Designing a minibinder for a Tegunavirus glutaredoxin domain-containing protein

The binder covers a surface of strands and loops on the Tegunavirus glutaredoxin domain-containing protein, where isoleucines, a phenylalanine and a histidine lie among basic side chains.

Target sequence: MIKVYGIPEEIHRCHACRTVKKLLDDVGASYEFIPVINKHGNDIIFDRELIKKLASLIGSKTLALSYPIVTFKNSPLNDLAALRSLLISLGHDSDLIEE

Starting binder, 82 residues: GYRRLQREQEDLIEAVYRAALGLDDSPEARALRREVARHRRENLELVARNARRWGRDPAALEEFDRIHEQAMALRFRIELLR

Backbone model:
């Protein structure tokens, strides 16, 4: 139900992506990580159709998006605080979320 | 606005160029530096032209997205080669 769209760590060390994954892992929340880019040999391939859908979803006029993009039931969460609030509302341990 | 997007894209192109200069002299690094130099040479002036067309011509947004995507791909390739 929670989806994290981002850059795979083997391609780029995205600190924001790591922060979101760590929070979700720490509380034991279920999520799907969906890469927006992939490595094929030495080539970097962008999933342009996915990125276009994400741009539309968050109201961006360009495809120069800031990752990660986190959704719940296909609705974007604007920031980490929104994700924390969602996790509390889903019944996860608030002590783990607020650390 | 359009001038901020222009500056951001110009800054990205230049940052990728500078990052490529830091690579070693391996055959892969030399080839990548050439690709980065070609990308910069071909696209840096286009950025300013796209900014002037912004909002009136959808092709300007498509070129912005193409240039951005290419620059980011080059940047990731530099990081992987490092």
């Amino acid at each position: 139900m929670i989806k994290v769209y981002g850059i795979p760590e083997e391609i780029h060390r995205c600190h924001a992506c790591r922060t979101v994954k760590k929070l979700l892992d720490d509380v034991g929340a279920s999520y799907e990580f969906i890469p927006v880019i992939n490595k094929h040999g030495n080539d970097i391939i962008f999933d342009r159709e996915l990125i276009k859908k994400l741009a539309s979803l968050i109201g961006s006029k360009t495809l120069a998006l800031s990752y990660p993009i986190v959704t719940f039931k296909n609705s974007p969460l604007n920031d980490l605080a929104a994700l924390r609030s969602l996790l509390i509302s889903l019944g996860h341990d608030s002590d783990l979320i607020e650390e | 606005g359009y001038r901020r997007l222009q500056r951001e894209q110009e800054d990205l192109i230049e940052a990728v160029y500078r990052a490529a200069l830091g690579l070693d002299d391996s055959p892969e690094a030399r080839a990548l530096r050439r690709e980065v130099a070609r990308h910069r040479r071909e696209n840096l002036e286009l950025v300013a032209r796209n900014a002037r067309r912004w909002g009136r011509d959808p092709a300007a947004l498509e070129e912005f997205d193409r240039i951005h995507e290419q620059a980011m791909a080059l940047r990731f390739r530099i990081e992987l080669l490092r």

All structures and binding effects described here come from computational prediction, not from laboratory measurement.

Binder helix 3 supplies most of the starting interface, running from target T62, L63 and A64, across target F46, to target I11, H12, I37 and I44. Each trial makes swaps in the parent sequence, the best design so far. Residues belong to the binder unless marked as the target's.

1. Problem: Do Q9L, H68W and R75Y strengthen the binder's hold? Solution: No, predicted binding gets far weaker, with no reliable placement on the target. H68 rests against target A64, while Q9 and R75 make no steady contact. Tryptophan may be too bulky there, though its effect is not isolated.

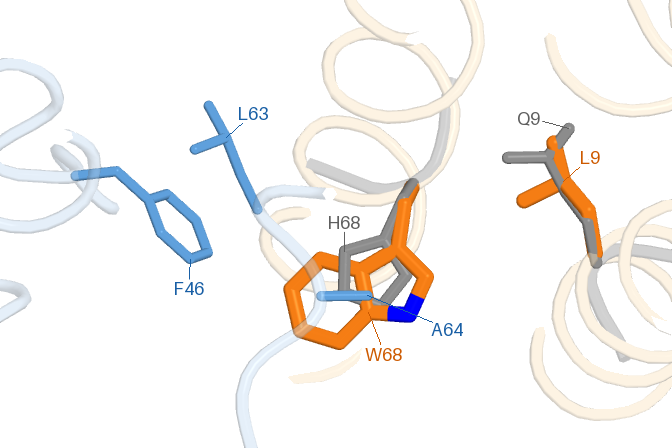
H68W and Q9L overlaid on the parent's pose near target F46, L63 and A64, with old side chains gray, new ones orange and target residues blue. Here and below, any dashes link polar atoms that lie close in one sampled model; a bond that most other predictions lack is treated as absent in the text.

2. Problem: What do L61A and E69R do to affinity? Solution: They lower predicted affinity sharply, leaving the binding position uncertain. L61 grazes target K61 and T62, and E69 lies against target F46. Arginine reverses the charge near target R48, which may repel it.

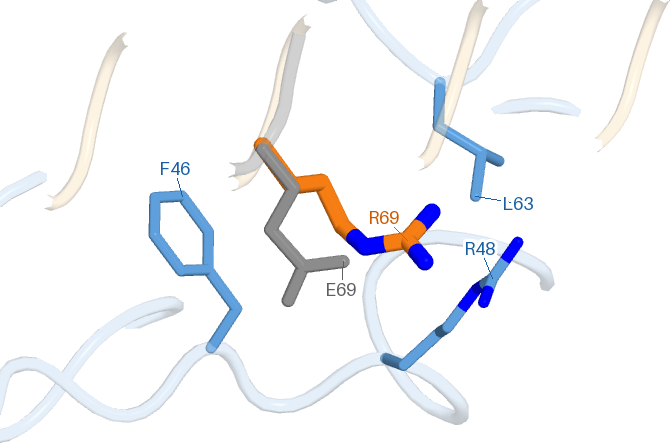
E69R overlaid near target F46, R48 and L63.

3. Problem: Do E62D and Q70R hurt binding? Solution: No, they are predicted to help, and both enter the parent sequence. E62 has no steady partner, but the shorter D62 forms a salt bridge with target R48. R70, like Q70, makes no lasting contact. Elsewhere, E69 gains packing against target R48, and L80 against target I11. The new charge pair plausibly contributes.

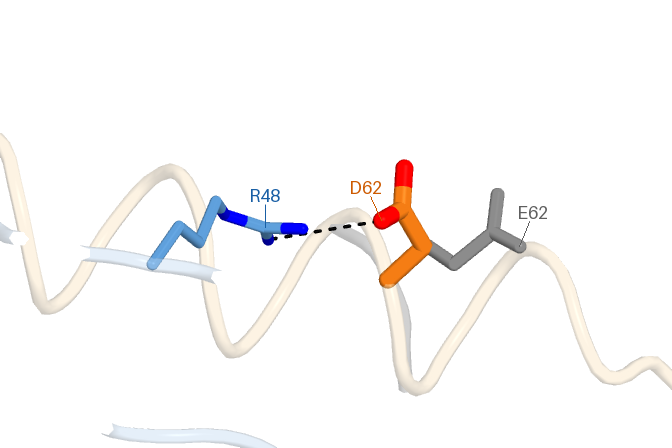
E62D beside target R48.

4. Problem: How does the L61A, F64M, F76L variant fare against the parent sequence? Solution: It fares far worse, with no dependable predicted complex. L61 contacts target K61 and T62, F64 meets target T62, and F76 covers target I11, H12, I37 and I44. Trimming the leucine and removing both rings probably loosens both ends of the interface.

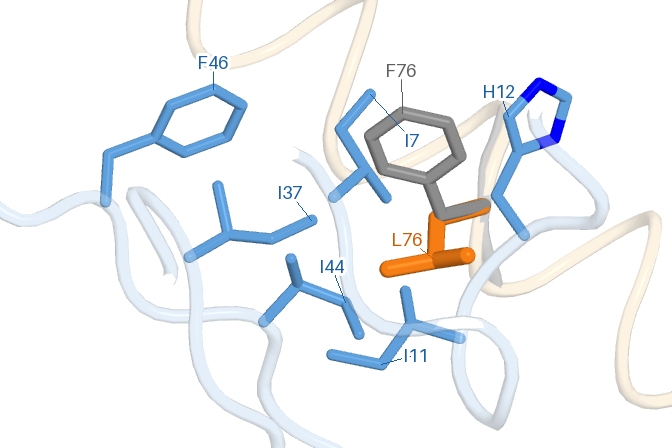
F76L overlaid among target I11, H12, I37 and I44.

5. Problem: What follows from R66Y and M72A for target engagement? Solution: Much weaker engagement is predicted, without a settled pose. Replacing R66 removes a positive charge near target R48, which might help, but alanine probably cannot reproduce the packing of M72 against target F46.

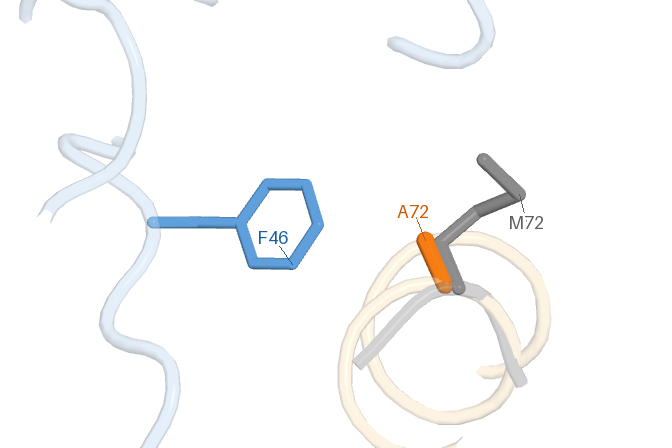
M72A overlaid beside target F46.

6. Problem: Suppose F64K and A73R are introduced: what happens to binding? Solution: It is expected to weaken. F64 presses against target T62, which K64 only brushes. Position 73 trades packing on target I44 for a hydrogen bond to its backbone. F76 gains target I7 and F46, but E69 loses its packing with target R48, and L80 with target I11. The losses may outweigh the gains.

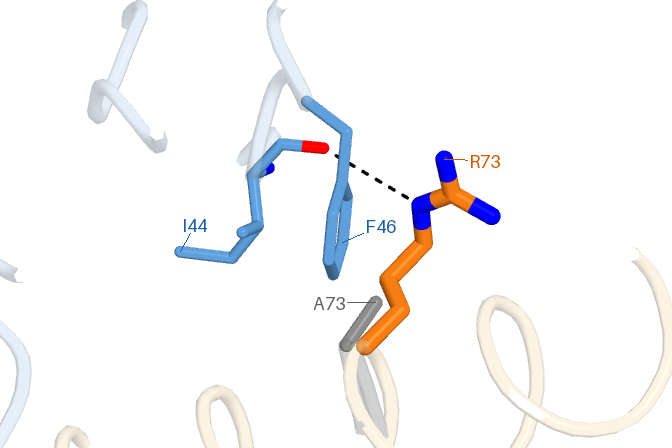
A73R beside target I44 and F46.

7. Problem: Do F64T and R77N tighten the binder's grip? Solution: No, modelled binding is much weaker and the placement unreliable. F64 lies against target T62, while R77 skims target N42 and I44. Both replacements are smaller and less favorable in helices, so packing and helix stability may suffer together.

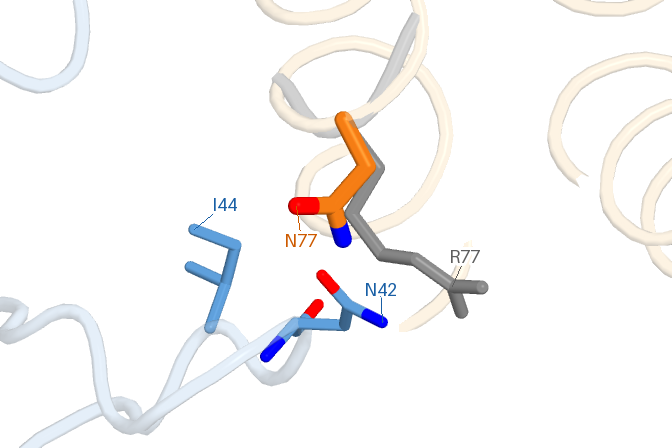
R77N overlaid near target N42 and I44.

8. Problem: What do D65Y and R75T do to affinity? Solution: They greatly lower computed affinity. Y65 still contacts target T62 and L63 but lacks the aspartate's hydrogen bond to the target L63 backbone, a plausible cost. T75 loses a glancing contact with target H12. R66 gains packing against target R48, while L80 loses target K39.

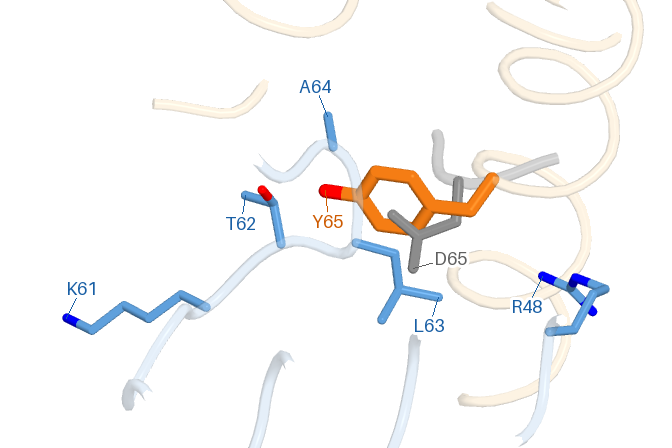
D65Y beside target T62, L63 and A64.

9. Problem: Do D62F and D65W harm binding? Solution: Yes, predicted binding suffers badly, and no convincing complex emerges. D62 pairs with target R48, and D65 hydrogen-bonds to the target L63 backbone. Large aromatic groups lack the carboxylates behind those interactions, which probably explains the decline.

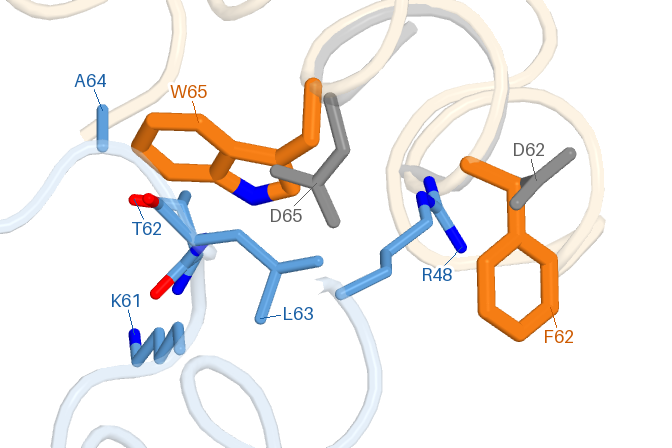
D62F and D65W overlaid near target R48, T62 and L63.

10. Problem: How does the F76V, L80A variant compare with the parent sequence? Solution: It fares far worse in prediction, with an uncertain pose. F76 covers target I11, H12, I37 and I44, and L80 reaches target I11 and K39. Both replacements are nonpolar but smaller, suggesting that this patch needs reach as well as hydrophobicity.

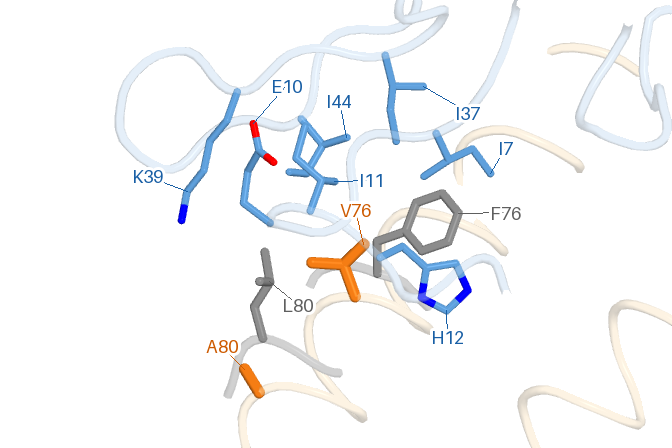
F76V and L80A near target I11, H12, I37, K39 and I44.

11. Problem: What is the consequence of E69I and M72W for engagement? Solution: Engagement is predicted to fall steeply, with no clear docking position. E69 and M72 both lean on target F46, and E69 also forms a salt bridge with target R48. Isoleucine cannot keep that bridge, and tryptophan may crowd the target's ring.

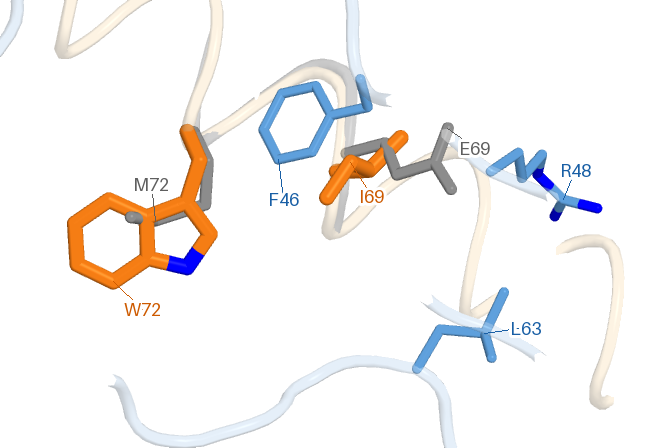
E69I and M72W overlaid near target F46, R48 and L63.

12. Problem: Suppose the binder takes L61F, F76H and L80R: what happens? Solution: Modelled binding weakens greatly, and the pose becomes doubtful. Histidine is more polar than the F76 ring that meets the target's isoleucines. R80 puts a positive charge where leucine touches target K39, and F61 adds bulk by target K61 and T62. Any of these could contribute.

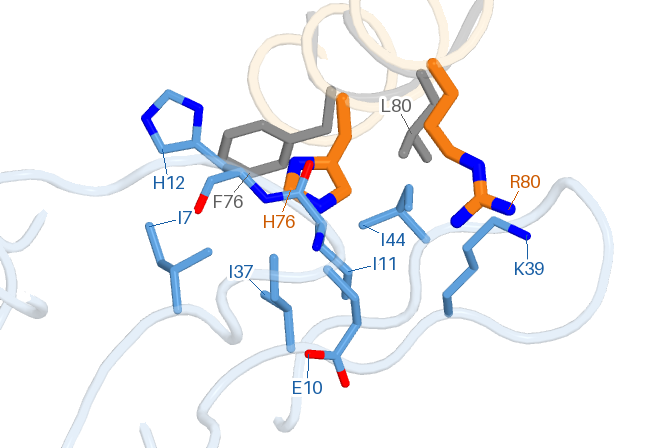
F76H and L80R overlaid near target I11, H12, I37, K39 and I44.

13. Problem: Do Y2F and D65E strengthen the hold on the target? Solution: No, the predicted hold is far weaker, with no trustworthy placement. Y2, in helix 1, only grazes target K61, whereas D65 bonds to the target L63 backbone. Glutamate keeps the charge but is longer, so that hydrogen bond may demand an exact length.

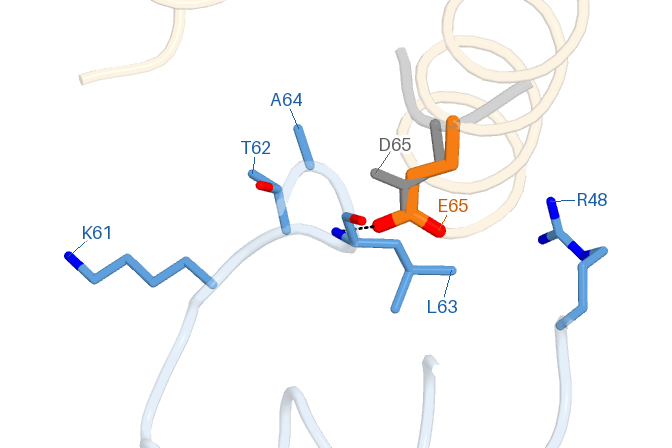
D65E beside target T62, L63 and A64.

14. Problem: How do R77Q and E79G affect affinity? Solution: Expected affinity drops sharply, and the complex is unresolved. R77 lightly touches target N42 and I44, while E79 hydrogen-bonds to target H12. Glycine removes that bonding side chain and may also fray the end of helix 3.

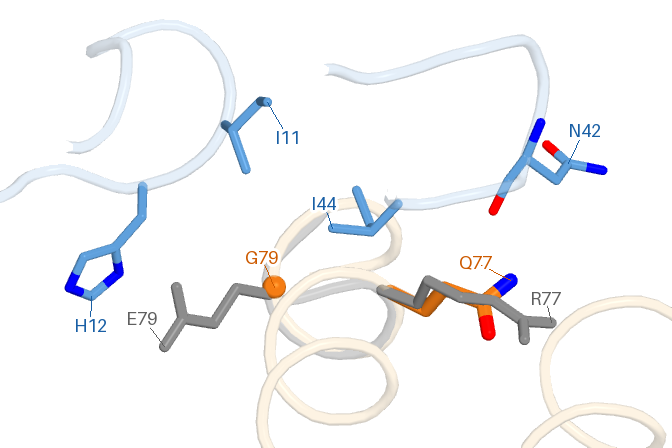
R77Q and E79G overlaid near target H12, N42 and I44.

15. Problem: Do G1S, L61F and R75Y hurt binding? Solution: Yes, computed binding suffers greatly, without a reliable pose. G1 has no steady partner, L61 sits against target K61 and T62, and R75 brushes target H12. The new rings may fit poorly at these edges, but the contacts single out no cause.

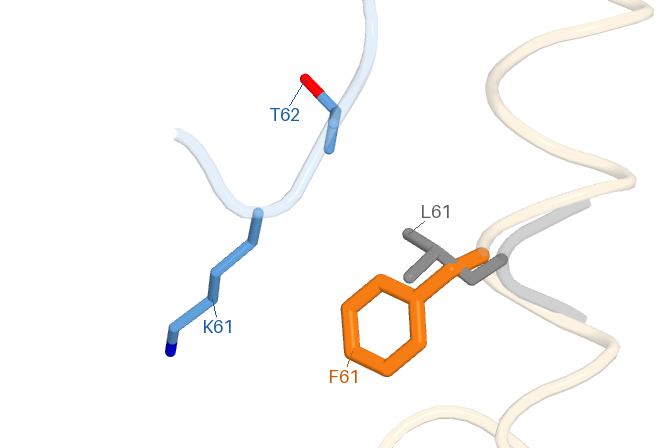
L61F overlaid beside target K61 and T62.

16. Problem: How does the D24G, F76Y variant fare? Solution: It is predicted to fare better and becomes the parent sequence. Y76 keeps the phenylalanine's contacts with target I11, H12, I37 and I44, and loop position 24 has no steady contact before or after. Tyrosine preserves the ring and adds a hydroxyl, but the unchanged contacts leave the gain unexplained.

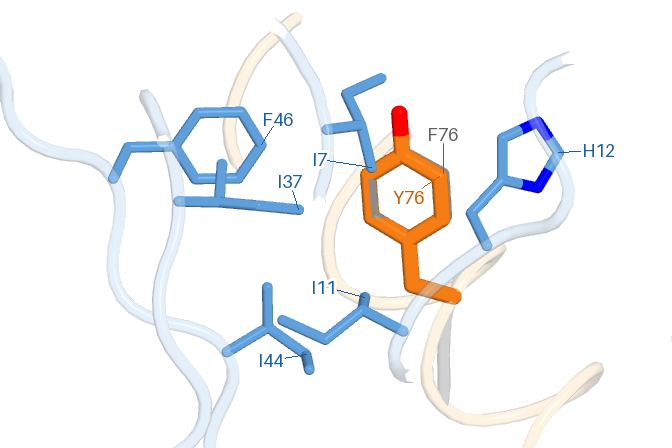
F76Y among target I11, H12, I37 and I44.

17. Problem: What do F64R and Y76W mean for engagement? Solution: Far weaker engagement is predicted, with no definite placement. F64 covers target T62 and A64, where a flexible, charged arginine may pack poorly. Tryptophan may also overfill the space Y76 occupies among target I11, H12, I37 and I44.

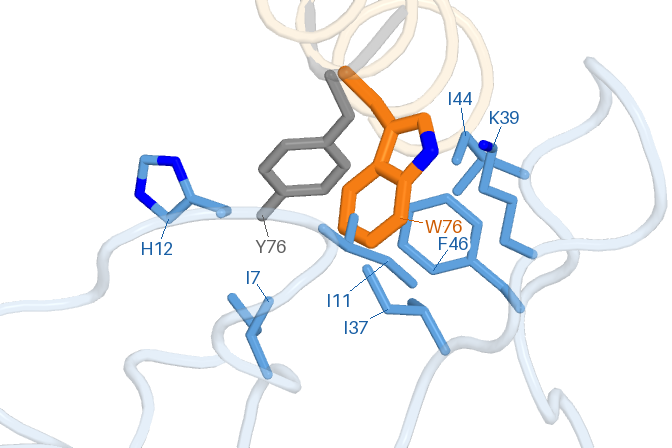
Y76W overlaid among target I11, H12, I37 and I44.

18. Problem: Suppose R66L and L80F are introduced: how does binding respond? Solution: It is expected to weaken greatly. L66 removes a like charge near target R48 and scarcely touches that residue, while F80 keeps the leucine's contacts with target I11 and K39. The ring may fit less well, but the contacts do not explain so large a loss.

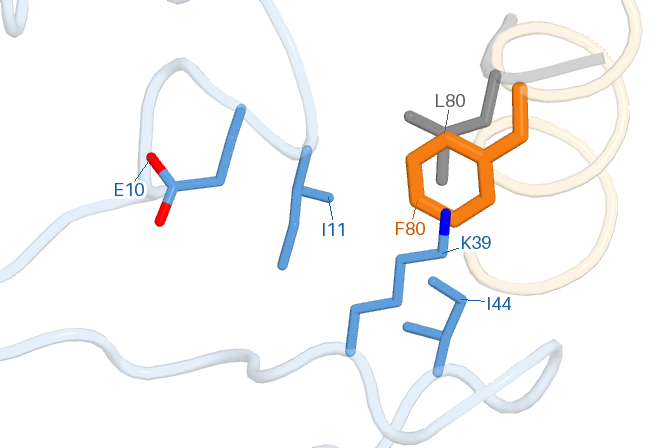
L80F beside target I11 and K39.

19. Problem: Do A48P, G55A and R75K strengthen binding? Solution: Yes, predicted binding is stronger, and all three are kept. Position 48 in helix 2 and loop position 55 make no steady contact before or after, and K75 brushes target H12 as arginine does. W54 loses its contact with target T62. Proline may reshape helix 2, but no new contact accounts for the gain.

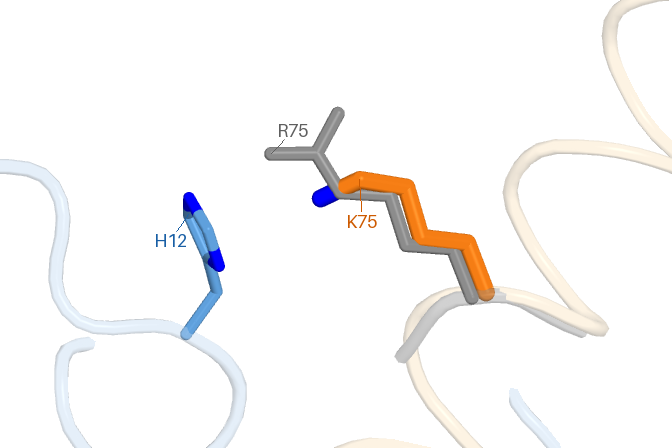
R75K beside target H12.

The best design comes from trial 19 and carries D24G, A48P, G55A, E62D, Q70R, R75K and F76Y. It is predicted to bind far better than the start, with a confidently modelled interface.

Final sequence: GYRRLQREQEDLIEAVYRAALGLGDSPEARALRREVARHRRENLELVPRNARRWARDPAALDEFDRIHERAMALKYRIELLR

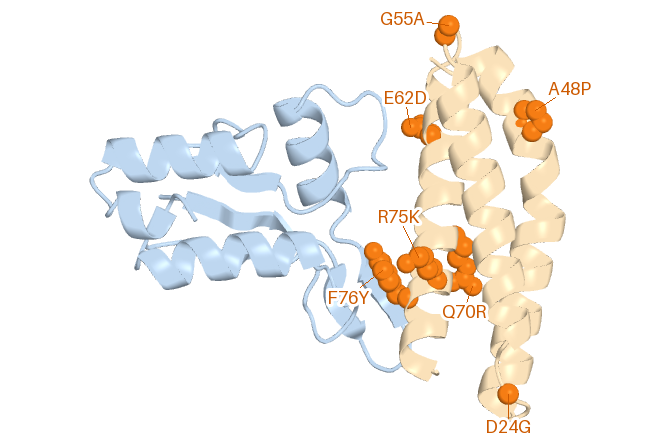
The final complex, with the target pale blue, the binder pale orange and side chains that differ from the start as orange spheres.

The predictions favor a helix with closely fitted hydrophobic side chains: F64 against target T62 and A64, M72 against target F46, tyrosine or phenylalanine at 76 among target I11, H12, I37 and I44, and L80 against target I11 and K39. H68 and R77 add packing on target A64 and I44, respectively. They also favor well-placed acids: D65 for the target L63 backbone, E69 and possibly D62 for target R48, and E79 for target H12.

Because the swaps come in groups, each individual preference is an inference. Taken together, the predictions argue against removing those acids, lengthening D65, shrinking the hydrophobic side chains or making them charged, and crowding the contact face with tryptophan.